Student: The target is a Zn-ribbon domain-containing OB-fold protein from a Candidatus Bathyarchaeota archaeon, possibly one domain of it. Its sequence is MAEAQPFTIEQWYNFLSEGKLMAVRCRNCGAKYLPPKPVCTNCYSRRLEWISLKPTGRLITYTIIHVAPERFQQFVPYAYGIVEFEDGLRLPGMIRDIDHGEIQIGMELELSFEPAVEDWPKWPRYYFRPVKH

The starting nanobody, numbered sequentially, is QVQLQESGGGLVQAGSSLRLACAATGSFDMIDIFGWYRQAPGKQRGMVAIIIFFFGPDYADSVKGRFTISRDNAKNTVYLQMNSLKPEDTATYYCHALILTSSGSRAKLYQYWGQGTQVTVSS

Modelled complex:
Amino acid sequence: MAEAQPFTIEQWYNFLSEGKLMAVRCRNCGAKYLPPKPVCTNCYSRRLEWISLKPTGRLITYTIIHVAPERFQQFVPYAYGIVEFEDGLRLPGMIRDIDHGEIQIGMELELSFEPAVEDWPKWPRYYFRPVKH
Amino acid sequence: QVQLQESGGGLVQAGSSLRLACAATGSFDMIDIFGWYRQAPGKQRGMVAIIIFFFGPDYADSVKGRFTISRDNAKNTVYLQMNSLKPEDTATYYCHALILTSSGSRAKLYQYWGQGTQVTVSS
């Protein structure tokens, strides 16, 4: 059954690996969550459902990080931003595959899954990149 | 205006414990990344432990099992419990926060650093 899938970050990454950006909606009050939560924080219902989102969004803000965890040293200096998707839902993450001088607030970015070999939950297993033509 | 205030450093013997605290004050929407970096003389500043808002804590390999990071959201404070301290843990420890503010017409994401607190571990 579709409702047998748990509302976990692991399941969320499974969707991302299939090219699907999913959020969670509370069936009781309609509150939406990205990344997922196992319980509605607005009304405390456990009656949740996965909903599909367009996997592209717009850059709200970003900064350039020069001092980073050892895992990210190969990317330093790197861009880190907040992207707004459908329904105003937001994700933070690294921005890659673009020269920093070309990054513009409001630009369209797509979410890309990083099939990392490292254990969750330490690191986000996704990043943002410019939408290709 | 956002400020980071660190406390808890000092001089201790190897095997001892210390607890660092860093409080974020001012007007802001949320703290996205909150944590601790350290710098020994002649070394680059490196990550010790961080909390990424939507994800669990992460640690440098050299401190795993000895250090624990925790966060009190009501106080906007991050803590670093440092157990089984070793001489190689000697460094200036810096609080770091990546903070989202929505002042004026749009959201802005800023990096903040504390002034540093010295931890010295003698053998």

What is the site like?

Tutor: It is largely hydrophobic, spanning strand residues T61, T63, Y80, I82 and P92 and loop residues P35, V67, P69 and W123. All structures and binding outcomes here are computed, with no experimental measurements. Substitutions are in the binder, and the residues they touch are the target's. Each design is compared with the baseline, the best so far.

Student: In CDR2, I52 rests on W123. In CDR3, L109 contacts T61, T63, Y80 and I82, and its backbone hydrogen-bonds to T61. Would I52F with L109N strengthen binding?

Tutor: No, predicted binding weakens sharply, with no reliable pose. Polar asparagine probably suits that hydrophobic patch poorly, though I52F could contribute.

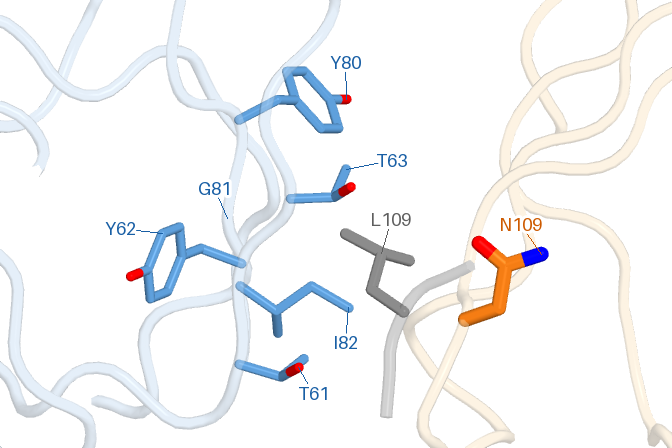
L109N overlaid on the baseline pose near T61, Y80 and I82, with the old side chain gray, the new orange and target residues blue. Throughout, dashed lines are the polar contacts of just the one model drawn; the text counts only contacts that most of the models share.

Student: I33 in CDR1 contacts Y80, and P57 in CDR2 grazes K122. Is binding worse or better with I33L and P57I?

Tutor: Neither, as modelled. Both new residues lack steady contacts, suggesting that I33's contact is dispensable.

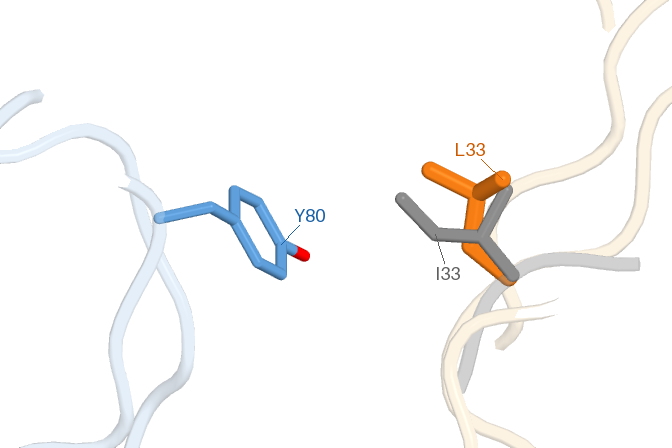
I33L beside Y80.

Student: L100 in CDR3 brushes T61 and I82, which L109 also contacts. Is the L100V, L109F design a poorer binder?

Tutor: Yes, far poorer by prediction, and its placement is uncertain. Phenylalanine may be too bulky for leucine's space, but L100V is not tested separately.

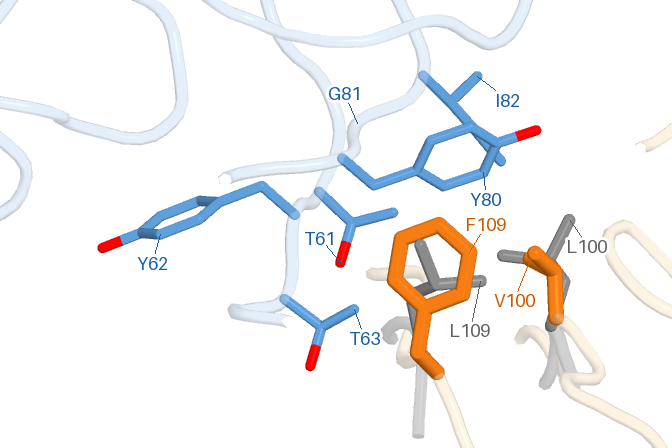
L109F and L100V near T61, T63, Y80 and I82.

Student: In CDR2, F54 contacts P35 and P92, and F55 contacts I9, P124 and Y126. Do F54L and F55Y weaken the interaction?

Tutor: No, it is predicted to be essentially unaffected. L54 meets W12, P35 and Y126 and hydrogen-bonds through its backbone to Y13, while Y55 bonds to Y126's backbone. Binder D32 loses its hydrogen bond to Y80, so gains and losses may cancel.

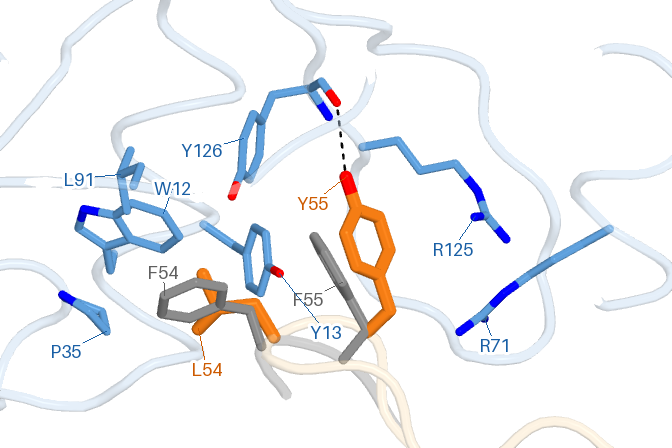
F55Y and F54L near W12, P35 and Y126, with the baseline overlaid on the new pose.

Student: Imagine I33V and I52V, shortening the residues on Y80 and W123. How would affinity compare?

Tutor: Predicted affinity is comparable. V33 only grazes Y80 and V52 has no steady partner, so both contacts seem peripheral.

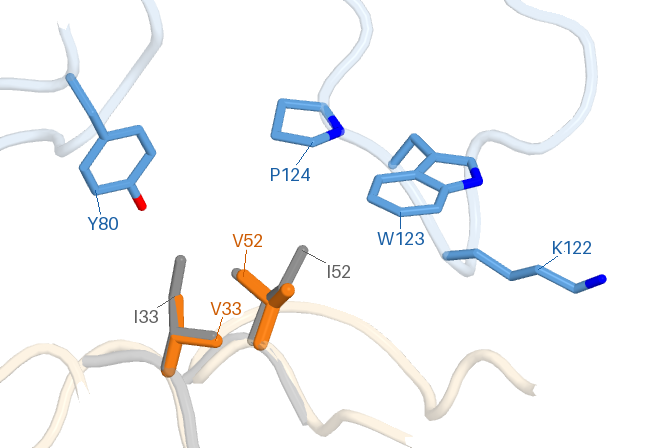
I52V and I33V near W123 and Y80.

Student: D32 in CDR1 hydrogen-bonds to Y80 and lies against it and P92. F54 touches P35 and P92. Would D32R with F54W strengthen binding?

Tutor: No, modelled binding stays about the same. R32 keeps only P92, while the larger W54 reaches I9, W12 and P35, perhaps compensating.

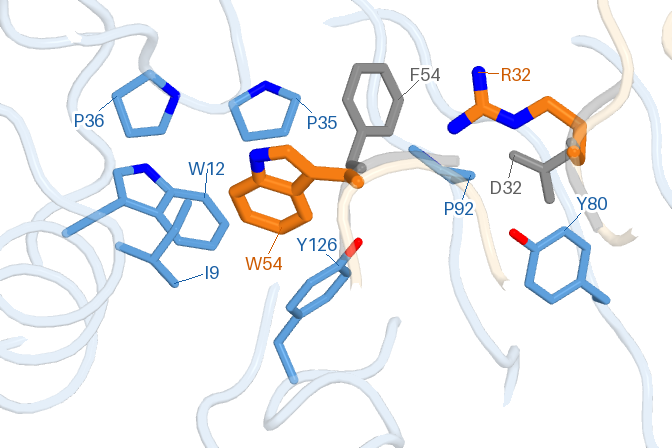
F54W and D32R near W12, P35, Y80 and P92.

Student: F55 lies against I9, P124 and Y126, and L98 in CDR3 against Y80. Is binding worse or better with F55M and L98S?

Tutor: Much worse in the prediction, with no trustworthy pose. Small, polar serine may leave Y80's ring uncovered, although F55M may share responsibility.

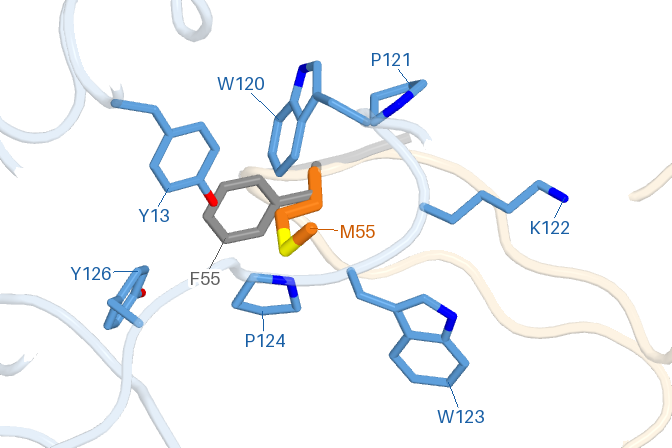
F55M overlaid on the baseline pose near P124 and Y126.

Student: I50 in CDR2 touches W123, while R106 in CDR3 has no steady partner. Is the I50V, R106F design a poorer binder?

Tutor: No, a predicted equivalent. Neither new residue holds a contact, and a ring presumably adds little without a surface to meet.

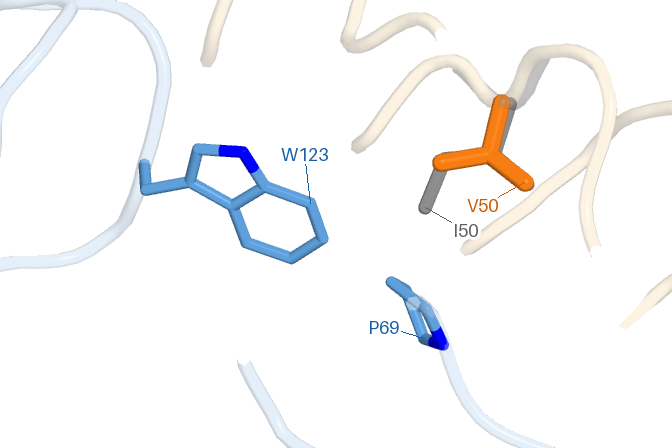
I50V near P69 and W123.

Student: L98 and L109 both rest on Y80. Do L98M and L109I weaken the interaction?

Tutor: Yes, the predicted loss is large, and no dependable pose emerges. Both remain hydrophobic, so shape probably matters at one or both positions.

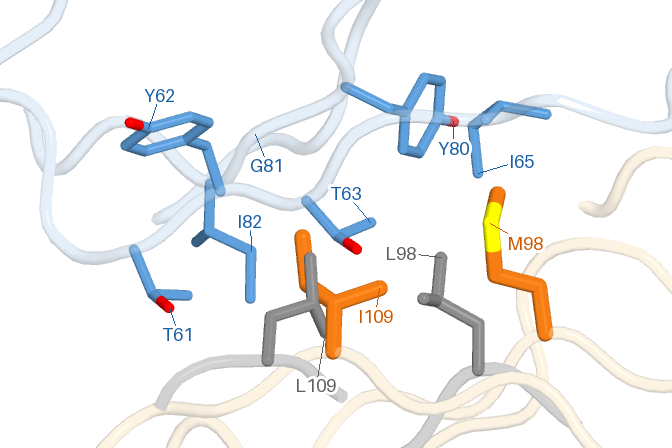
L109I and L98M near T63, Y80 and I82.

Student: Q111 in CDR3 contacts T63 and I65 and hydrogen-bonds to T63 and I64's backbone. I33 touches Y80. How would affinity compare with I33F and Q111H?

Tutor: Predicted affinity is lower. H111 keeps only T63, F33 just brushes I65, and binder D32 and L109 stop packing against Y80. Histidine may lack glutamine's reach, or phenylalanine may disturb its neighbors.

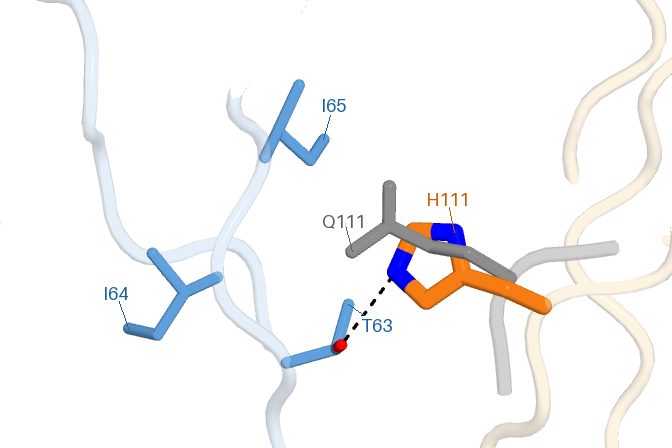
Q111H beside T63, I64 and I65.

Student: I50 touches W123, and G56 in CDR2 skims P121 and K122. Would I50V with G56Y strengthen binding?

Tutor: No, computed binding hardly moves. V50 meets P69 and W123, and Y56 leans on K122, an edge contact that may be worth little.

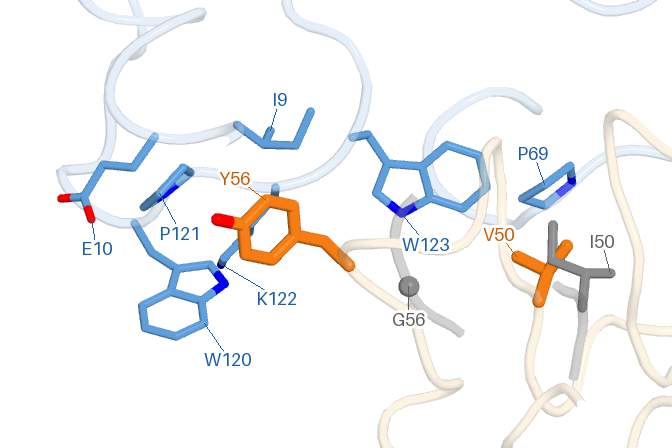
I50V and G56Y near P69, K122 and W123.

Student: In CDR3, L100 grazes T61 and I82, and A107 grazes I60 and T61. Is binding worse or better with L100P and A107S?

Tutor: Far worse as predicted, with the pose in doubt. Such light contacts don't explain it, but proline restricts the backbone and may distort CDR3.

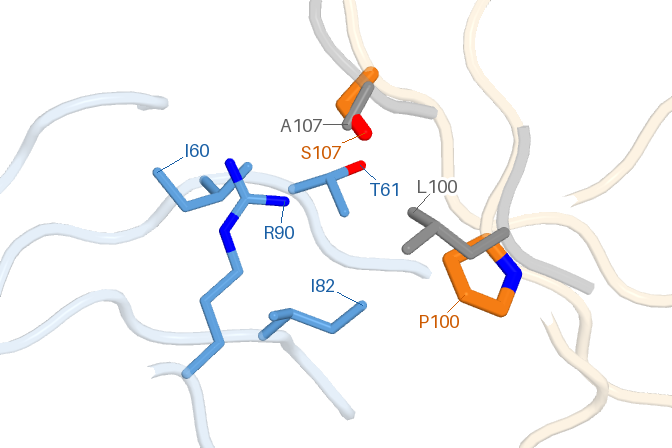
A107S and L100P near I60, T61 and I82.

Student: D32 engages Y80 and P92, and F54 touches P35 and P92. Is the D32H, F54L design a poorer binder?

Tutor: No, it is predicted to be better and becomes the baseline, carrying both substitutions forward. H32 contacts I82 and P92, and L54 keeps P35. Binder F53 settles on P35 and P92, and A107's backbone bonds to T61. Histidine may suit this hydrophobic surface better than charged aspartate, and leucine may make room for F53, but neither is isolated.

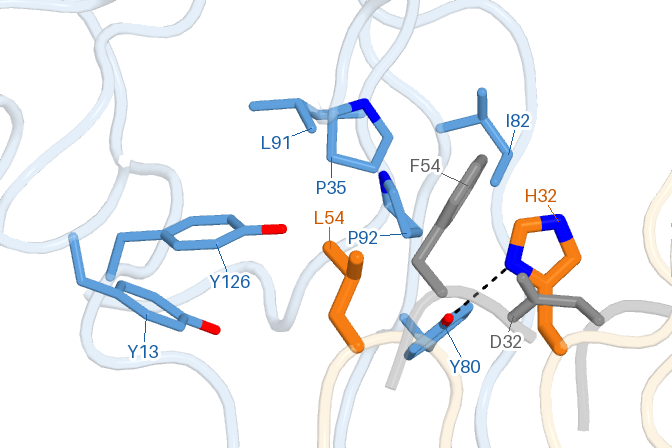
D32H and F54L near P35, Y80, I82 and P92.

Student: In this baseline, I52 touches W123 and F55 touches P124. Do I52L and F55M weaken the interaction?

Tutor: No, the modelled interaction is essentially unaffected. Both new residues rest on W123. Methionine's tolerance here points toward L98S in the earlier loss, though the baseline differs.

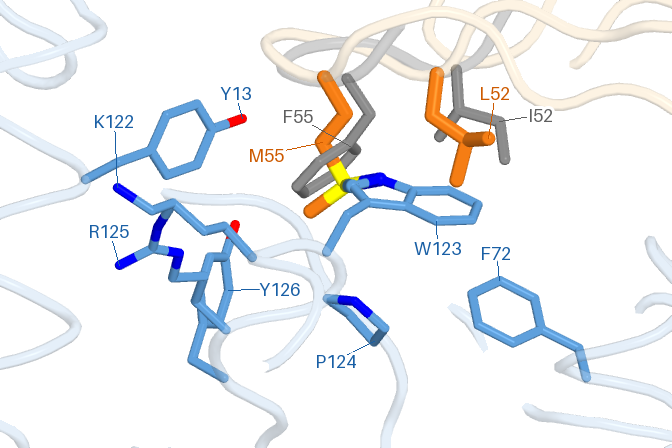
F55M and I52L near W123 and P124.

Student: I50 now has no steady partner, and L54 touches P35. How would affinity compare with I50F and L54M?

Tutor: It is expected to be roughly unchanged. F50 reaches P69 and W123, and M54 keeps P35. Both positions seem to accept varied hydrophobic shapes.

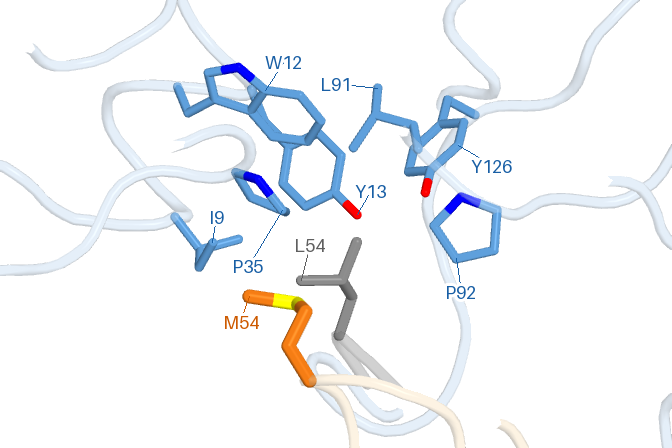
L54M near W12, P35 and P92.

Student: F55 touches P124, and L100 now rests on I82. Would F55Q with L100E strengthen binding?

Tutor: Yes, predicted binding strengthens, and both join the baseline. Q55 contacts W123, P124 and Y126 and hydrogen-bonds to R125's backbone. E100 keeps I82, and binder L54 gains W12. Glutamine's amide plausibly adds a bond unavailable to phenylalanine, though the credit cannot be divided.

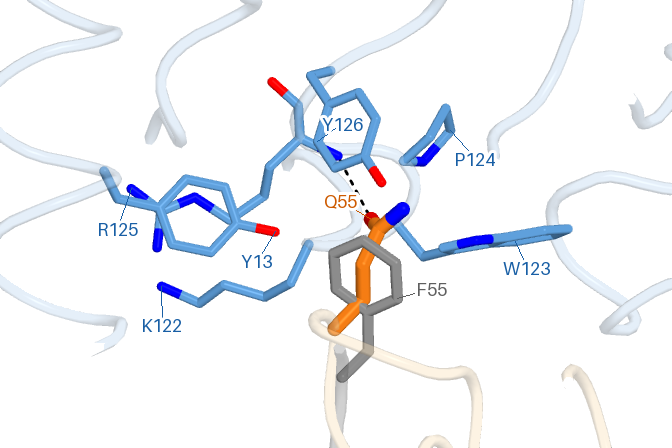
F55Q near W123, P124, R125 and Y126.

Student: Which design is best overall?

Tutor: The one carrying D32H, F54L, F55Q and L100E, with a confidently modelled interface and far better predicted binding than the start: QVQLQESGGGLVQAGSSLRLACAATGSFDMIHIFGWYRQAPGKQRGMVAIIIFLQGPDYADSVKGRFTISRDNAKNTVYLQMNSLKPEDTATYYCHALIETSSGSRAKLYQYWGQGTQVTVSS

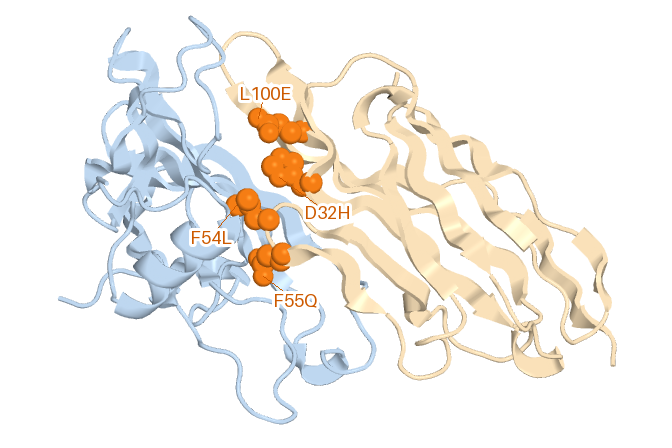
The final complex, with the target pale blue, the binder pale orange and substituted side chains as orange spheres.

Student: What does this target want from a binder?

Tutor: The predictions favor keeping L98 and L109 against target Y80, and Q111 bonded to target I64's backbone. They favor H32 over Y80, I82 and P92, paired with hydrophobic L54 near P35, and hydrogen-bonding Q55 by R125, paired with E100 on I82. Binder D58 and D61 also form salt bridges with target R71, though their value is untested. Binder positions 33, 50 and 52 tolerate modest hydrophobic swaps.

They disfavor replacing either of those CDR3 leucines, proline at 100, and I33F with Q111H. Since substitutions come in pairs, each preference for a single position remains an inference.